User: The target is a type II toxin-antitoxin system RelE/ParE family toxin from Stenotrophomonas.

Target sequence: MIHDFAYGVGVKIYQVRITASAQGQLDAWEFEHSQKFDWSAADAYIDDFVEDARTLSDNPLRGTLVTVGGNVFRQITGLRTLCRISYDVDEDCAYVDVLDFRRASK

Starting minibinder: GVVYLDSEEDLRASLENVYRHFLEVKGDGSLSPKEVASLAEQRAMSLVAKFESSELREKLKALARELDKAKKEGGDAEKAIREAIRAV

The two are predicted to dock like this:
């Protein structure tokens, strides 16, 4: 039997966008790390946060739904950094907007 | 609420801000060339958050990397700033 109806099933990829505010957090941490070590180490350090955020391109609805003051957003814990990532999902346009990174510990 | 900068003209103005601050600190004469480069690096990085565009942010961060080299290796910080302005 032909399985023509299997095309596209289970594959929806979201565009992950890091908001200016969240990028500002990463830039500040990058500079902090570059001063303690060097810019090459800082780039590698920040890459892990970006890679954790990029995992939200797949199945972003898996994150815990959080409601604060009428605002609804989602959260996951990044596996590379263990940071808590807060984000919004636009299912119609297939966007994920990363709103905040919260580092686990120093 | 935050109003971001988003043009190459705004980037040029920010780089000129870094340059004027650099000249002021250098002219005071109380700091070594490496310390002056360090303050310029900090100034450039403080302006990154004003931009929304990743491209424009990266141009400021590229200058910060050159200033870090001047801070650590004694390179020509003034030339790095002037070249960054000229590239805009």
């Amino acid at each position: 039997m032909i399985h023509d109806f299997a095309y596209g099933v289970g594959v929806k990829i979201y565009q992950v966008r890091i908001t200016a505010s969240a990028q500002g957090q990463l830039d500040a941490w990058e500079f902090e790390h570059s001063q303690k070590f060097d810019w090459s180490a800082a780039d590698a350090y920040i890459d892990d946060f970006v890679e954790d955020a990029r995992t939200l391109s797949d199945n972003p609805l898996r994150g815990t739904l959080v409601t604060v003051g009428g605002n609804v957003f989602r959260q996951i814990t990044g596996l590379r950094t263990l940071c808590r990532i807060s984000y919004d999902v636009d299912e119609d346009c297939a966007y994920v907007d990363v709103l905040d990174f919260r580092r686990a510990s120093k | 609420g935050v109003v971001y900068l988003d043009s190459e003209e705004d980037l040029r103005a920010s780089l000129e801000n870094v340059y004027r601050h650099f000249l002021e600190v250098k002219g005071d004469g109380s700091l070594s060339p490496k310390e002056v480069a360090s303050l310029a690096e900090q100034r450039a990085m403080s302006l990154v958050a004003k931009f929304e565009s990743s491209e424009l942010r990266e141009k400021l961060k590229a200058l910060a990397r050159e200033l870090d080299k001047a801070k650590k290796e004694g390179g020509d910080a003034e030339k790095a700033i002037r070249e960054a302005i000229r590239a805009v």

Every structure and outcome here is a computer prediction, with nothing measured in a lab.

The first step makes E41P, R57V, D68E and K71N in the binder. E41 in helix 2 touches target F31, Q35 and W39. In helix 3, R57 forms a salt bridge with target D27, D68 rests on target W39, and K71 hydrogen-bonds to target Q35. What happens?

Reply: Predicted affinity falls sharply against the starting design, which remains the reference until something outranks it. No reliable pose emerges, but proline may disrupt helix 2, and valine cannot form the salt bridge.

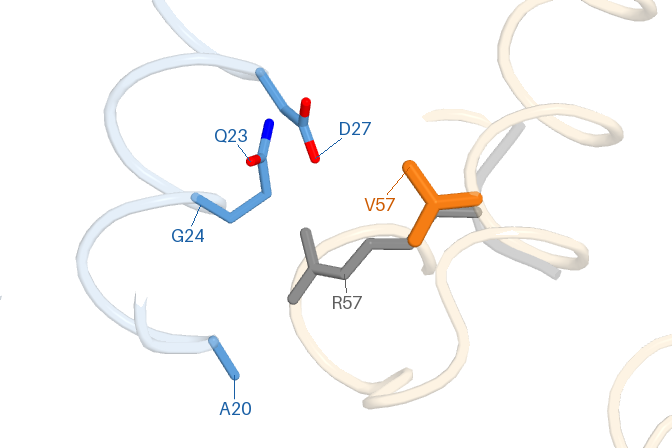
R57V is overlaid on the reference pose, with the old side chain gray, the new one orange, and target A20, Q23 and D27 blue. Each close-up shows one of several predicted models, with close polar atoms joined by dashes; the text goes by what most predictions agree on, which may be fewer bonds.

User: Binder M45 in helix 2 lies against target F31 and W39. What does M45W do?

Reply: It ranks worse. The binder's placement is uncertain; perhaps the bulky ring fits poorly among its present neighbors.

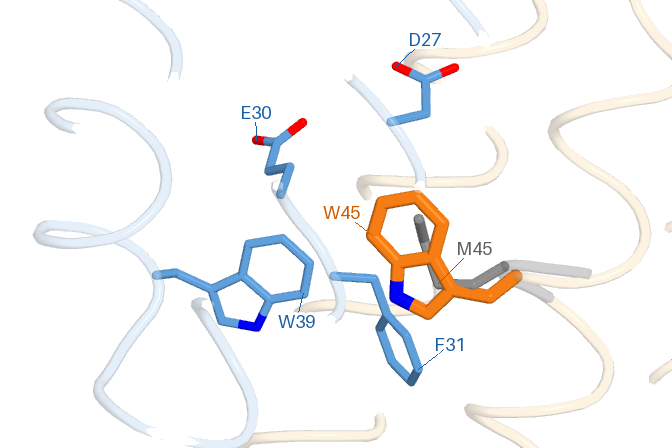
M45W is shown with target D27, E30, F31 and W39.

User: What about Q42L, R65H, K71E and K72R? On the target, F31 meets binder Q42, E30 and D43 pair with binder R65, and Q35 and the F37 backbone hydrogen-bond to binder K71 and K72.

Reply: Computed binding goes far down, leaving no dependable pose. Removing positive charge near an acidic surface may contribute, though no replacement is isolated.

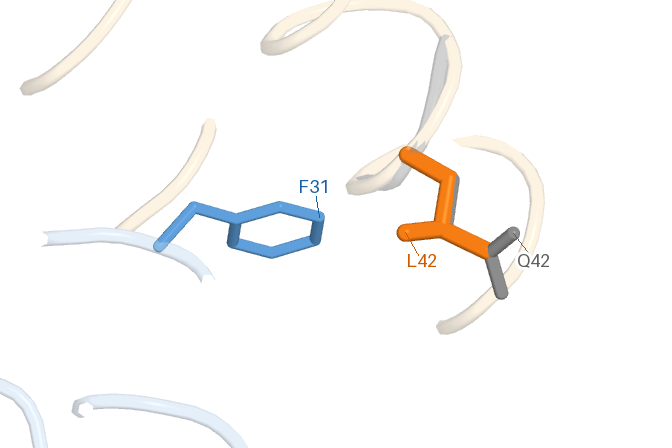
Q42L is overlaid on the reference pose beside target F31.

User: Suppose M45W, at the contact with target F31 and W39, comes with L56K. Binder L56 in helix 3 has no steady target contact.

Reply: The pair underperforms in silico. As with M45W alone, the pose is unresolved, so L56K does not appear to rescue the tryptophan.

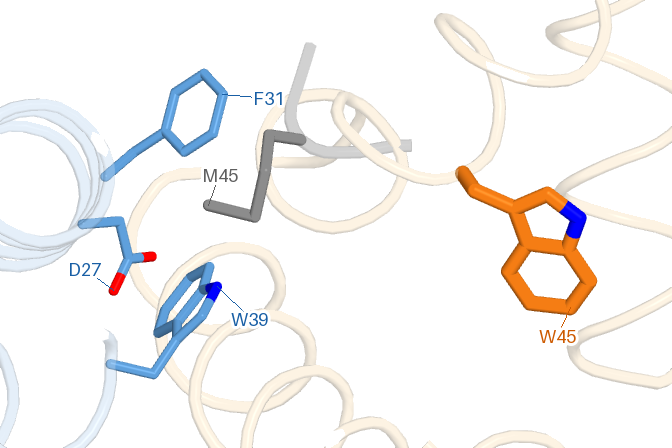
M45W is superimposed on the reference near target D27, F31 and W39.

User: Binder E41 and Q42 both touch target F31. How do E41M and Q42R fare?

Reply: They rank far worse, with no trustworthy placement. Methionine cannot keep glutamate's hydrogen bonds, which may be part of the cost.

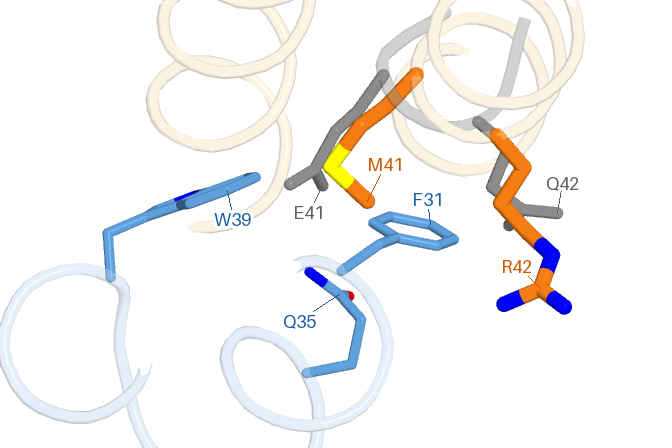
E41M and Q42R appear with target F31, Q35 and W39.

User: And E41M alone, replacing the hydrogen-bond partner of target Q35 and W39?

Reply: Predicted affinity falls, though less steeply. The new contacts are uncertain, but the comparison suggests that both replacements in the previous step hurt in this background.

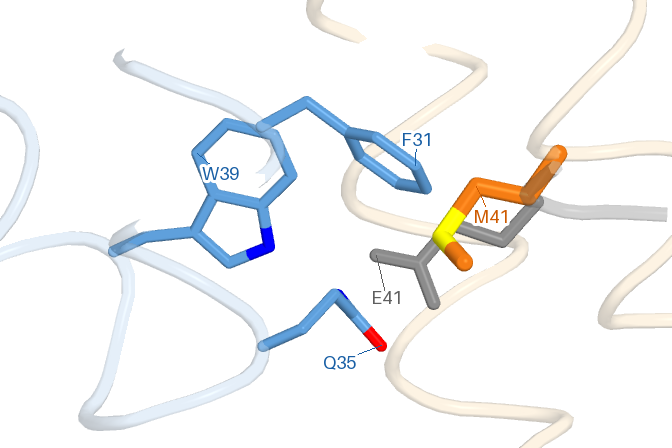
E41M appears with target F31, Q35 and W39.

User: Next come E41S, R57N, K61Q and R65F. Binder E41 touches target F31, while the three basic residues of helix 3 form salt bridges with target D27, E30 and D43.

Reply: This step is predicted to destabilize the complex greatly. No clear pose remains, plausibly because neutral side chains leave those acids without charged partners.

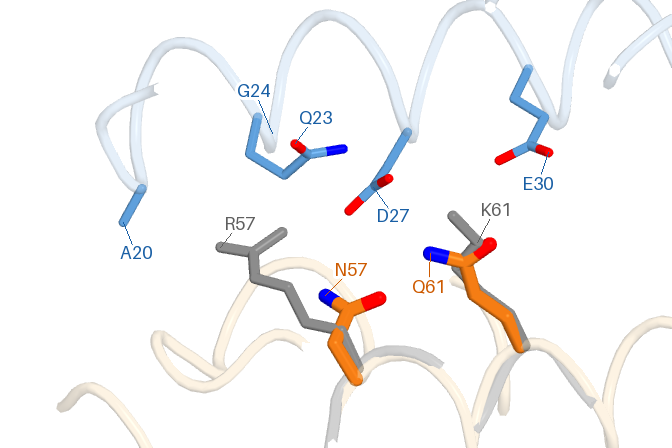
R57N and K61Q are overlaid on the reference near target Q23, D27 and E30.

User: Binder Y4, in a loop, rests on target A20. What follows from Y4F?

Reply: Computed binding goes down. Only a hydroxyl is removed, and the uncertain pose offers no explanation.

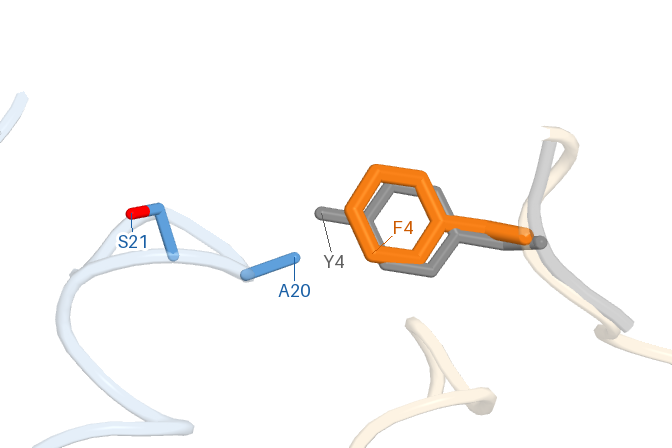
Y4F is shown beside target A20 and S21.

User: Binder K61 pairs with target D27 and E30. What about K61E?

Reply: Predicted affinity drops steeply. The binder cannot be placed reliably, but glutamate would likely repel both acids that lysine attracts.

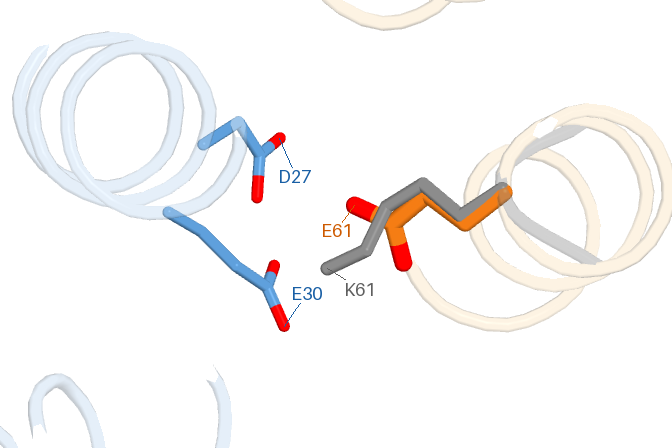
K61E is laid onto the reference pose by target D27 and E30.

User: How about E41H, M45S, R57K and D68V? Binder E41, M45 and D68 all touch target W39, and binder R57 pairs with target D27.

Reply: The variant ranks much worse, and its contacts are unresolved. Serine may cover the target's aromatic rings poorly, though any of the four could contribute.

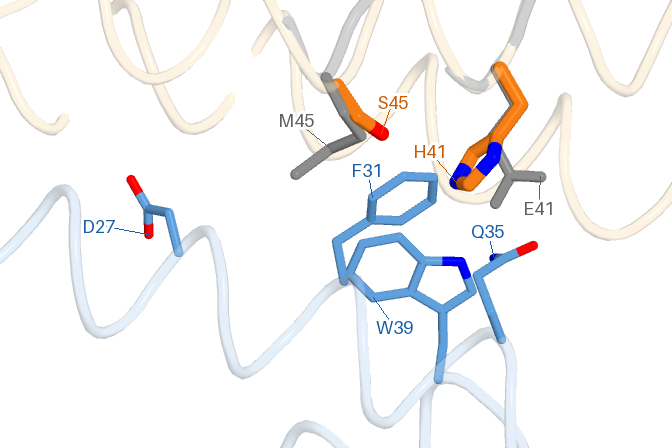
E41H and M45S are overlaid on the reference near target D27, F31, Q35 and W39.

User: Take Y4R, Q42R, K71L and K72G. The old residues contact target A20, F31, Q35 and the F37 backbone, respectively.

Reply: That set underperforms in silico, without a settled pose. Losing the lysines' hydrogen bonds is one possible cause.

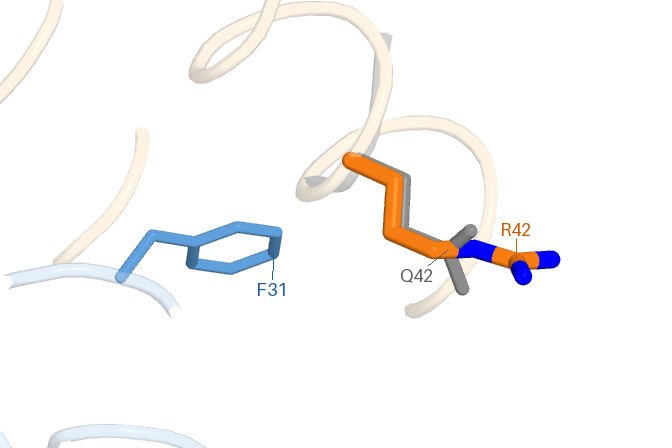
Q42R is superimposed on the reference beside target F31.

User: What of E41M, Q42M, V48I and E52G? Binder E41 and Q42 meet target F31, V48 in helix 2 meets target D27, and loop residue E52 grazes target A20.

Reply: Computed binding falls a long way. With no credible pose, the contacts cannot explain why it fares worse than E41M alone.

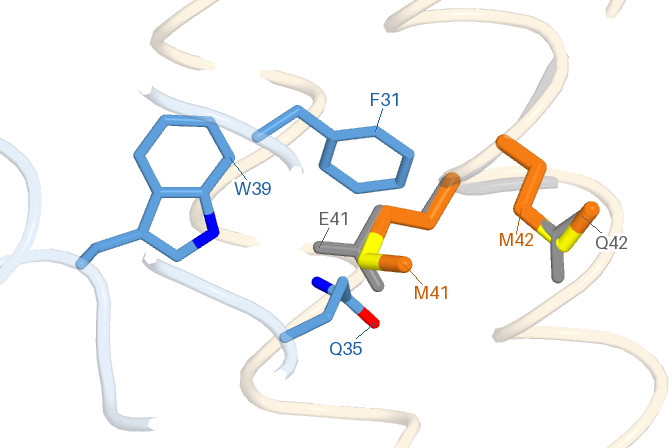
E41M and Q42M are overlaid on the reference near target F31, Q35 and W39.

User: Next come H21A, S38D, E41M and M45W. Binder H21 in helix 1 and S38 in helix 2 lack steady target contacts, while E41 and M45 both touch target F31 and W39.

Reply: Predicted affinity rises, and all four replacements enter the new reference. W45 lies against target D27, E30, F31 and W39 and hydrogen-bonds to the D27 backbone. M41 touches target F31, while binder A21 and D38 make no steady contact. Elsewhere, binder D68 gains a hydrogen bond to target W39, binder Q42 and V48 loosen their contacts, and binder R57 loses its bond to the target A20 backbone.

Tryptophan plausibly suits this aromatic patch, offering a broad ring and a hydrogen-bond donor. Yet M45W and E41M each rank worse alone, so the gain seems to depend on the combination.

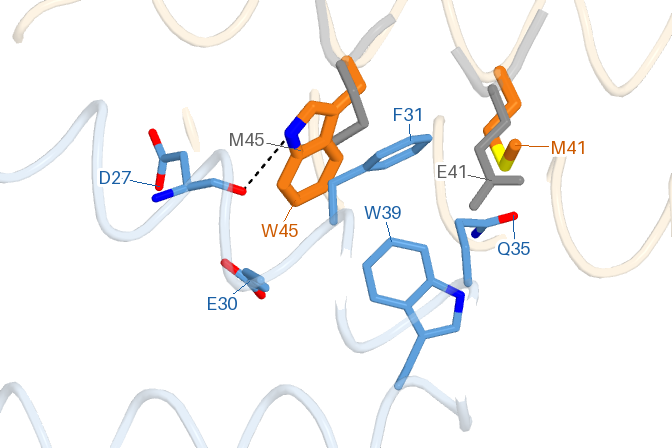
M45W and E41M are shown with target D27, E30, F31, Q35 and W39.

User: What do N17D and Q42R do? Binder N17 in helix 1 has no stable target contact, and Q42 now only brushes target F31.

Reply: The pair outperforms the reference in silico and is carried forward. R42 settles against target F31, while D17 stays out of steady contact. Arginine may favor the ring through a cation-pi interaction, though its earlier losses suggest that it needs suitable neighbors.

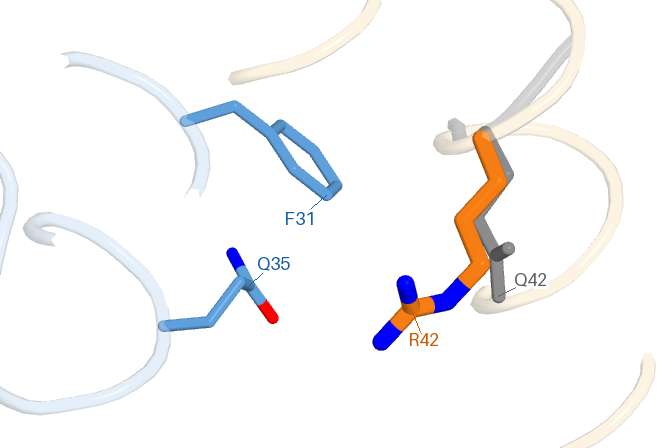
Q42R appears beside target F31 and Q35.

User: Binder V48 now makes only slight contact with target D27. How does V48H fare?

Reply: It ranks far worse. H48 presses against target D27, and binder W45 loses its hydrogen bond to that residue's backbone. The larger side chain may disturb the tryptophan's seating.

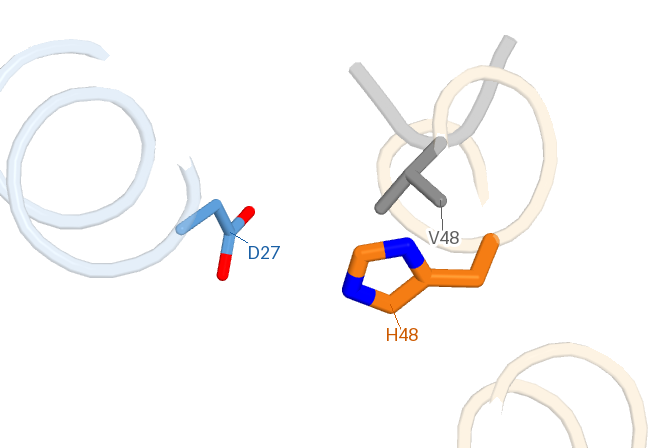
V48H is shown beside target D27.

User: And R42N, where the arginine rests on target F31?

Reply: Computed binding goes down sharply. N42 hardly reaches the ring, which suggests that arginine's length or charge matters here and supports its role in the gain made with N17D.

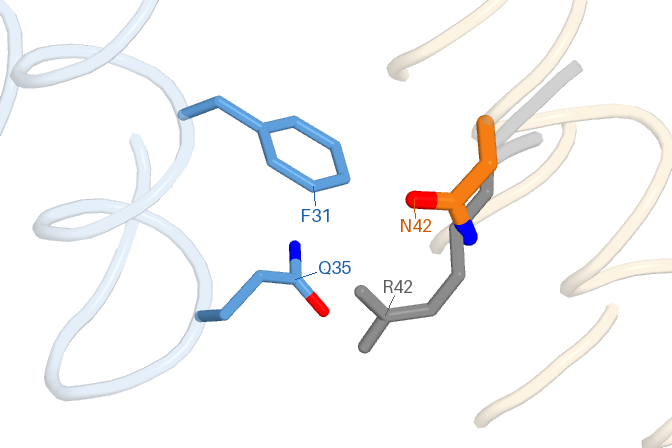
R42N appears with target F31 and Q35.

User: Binder K61 still pairs with target D27 and E30. What does K61I do?

Reply: It is predicted to destabilize the complex severely, and the pose becomes uncertain. Since acidic and hydrophobic replacements both lose heavily, the positive charge probably matters.

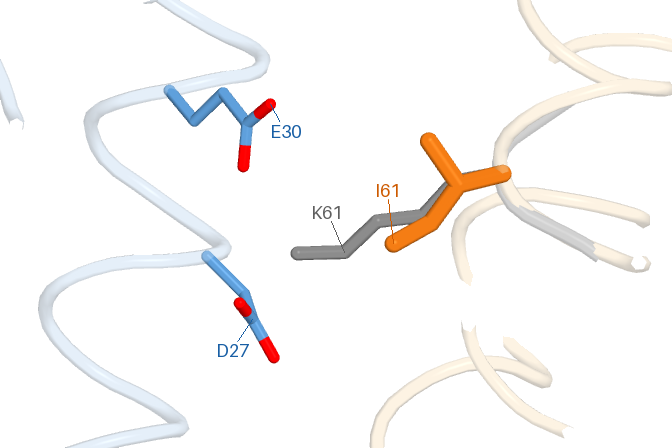
K61I is overlaid on the reference pose by target D27 and E30.

User: What about L56K alone, at the helix 3 position with no steady target contact?

Reply: Predicted affinity rises, and K56 joins the reference. It makes no steady contact itself, but binder V2 now touches target A20, and binder R57 rests on target Q23. The effect seems indirect, perhaps through overall charge or a small shift, and is not evident in the earlier pairing with M45W.

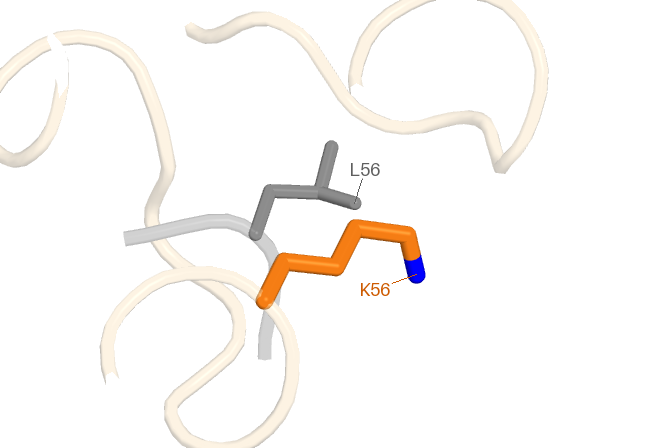
L56K is shown with no target residue close enough to draw.

User: Binder Y4 now only skims target A20. How does Y4F fare in this background?

Reply: The ranking is about unchanged, so the reference keeps Y4. F4 also skims target A20, while binder V2 loses its contact there. The hydroxyl seems to matter less than in the starting design.

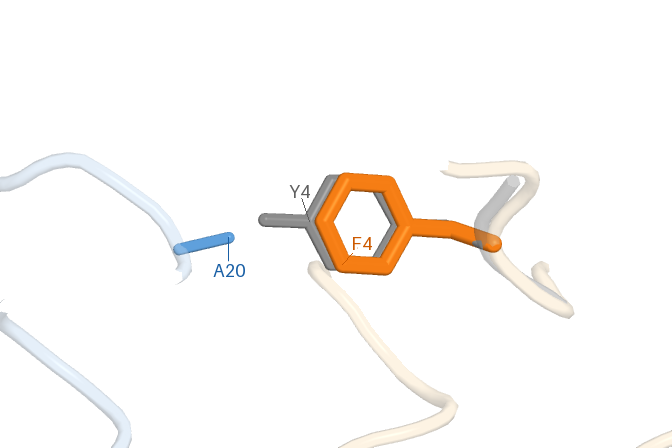
Y4F appears beside target A20.

User: Which design ranks best overall, and what does this target want from a binder?

Reply: The best carries N17D, H21A, S38D, E41M, Q42R, M45W and L56K. It ranks far above the start, with a confidently predicted interface.

Final sequence: GVVYLDSEEDLRASLEDVYRAFLEVKGDGSLSPKEVADLAMRRAWSLVAKFESSEKREKLKALARELDKAKKEGGDAEKAIREAIRAV

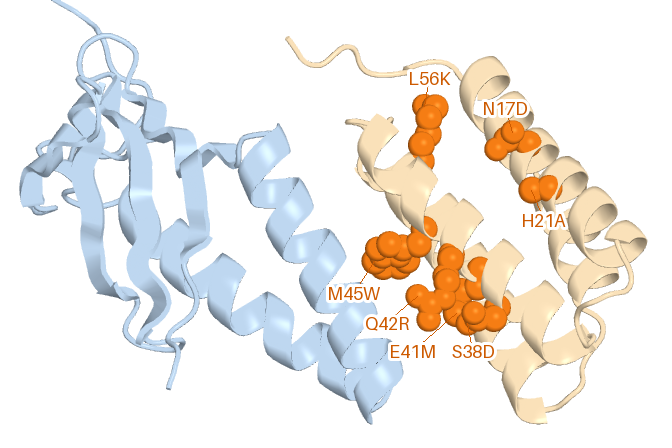
The final complex shows the target in pale blue and the binder in pale orange, with side chains that differ from the start as orange spheres.

The predictions favor a binder that covers target F31 and W39 while supplying positive charge to target D27 and E30. In binder helix 2, that means a large aromatic W45, a flexible hydrophobic M41 and a long cationic R42. These are favored together, in a background that includes A21 and D38, so a replacement that loses alone can still belong in a better design.

In binder helix 3, the predictions favor basic residues at 61 and, less directly tested, 57, facing the target's acids. K56 helps without steady contact. Binder R65 and D68 meet target W39, and binder K71 hydrogen-bonds to target Q35, though none is tested alone.

The changes to avoid, by these predictions, are removing or reversing the charge at binder position 61, shortening R42 to asparagine, putting histidine in place of the small V48, and stripping several polar contacts from helix 3 at once.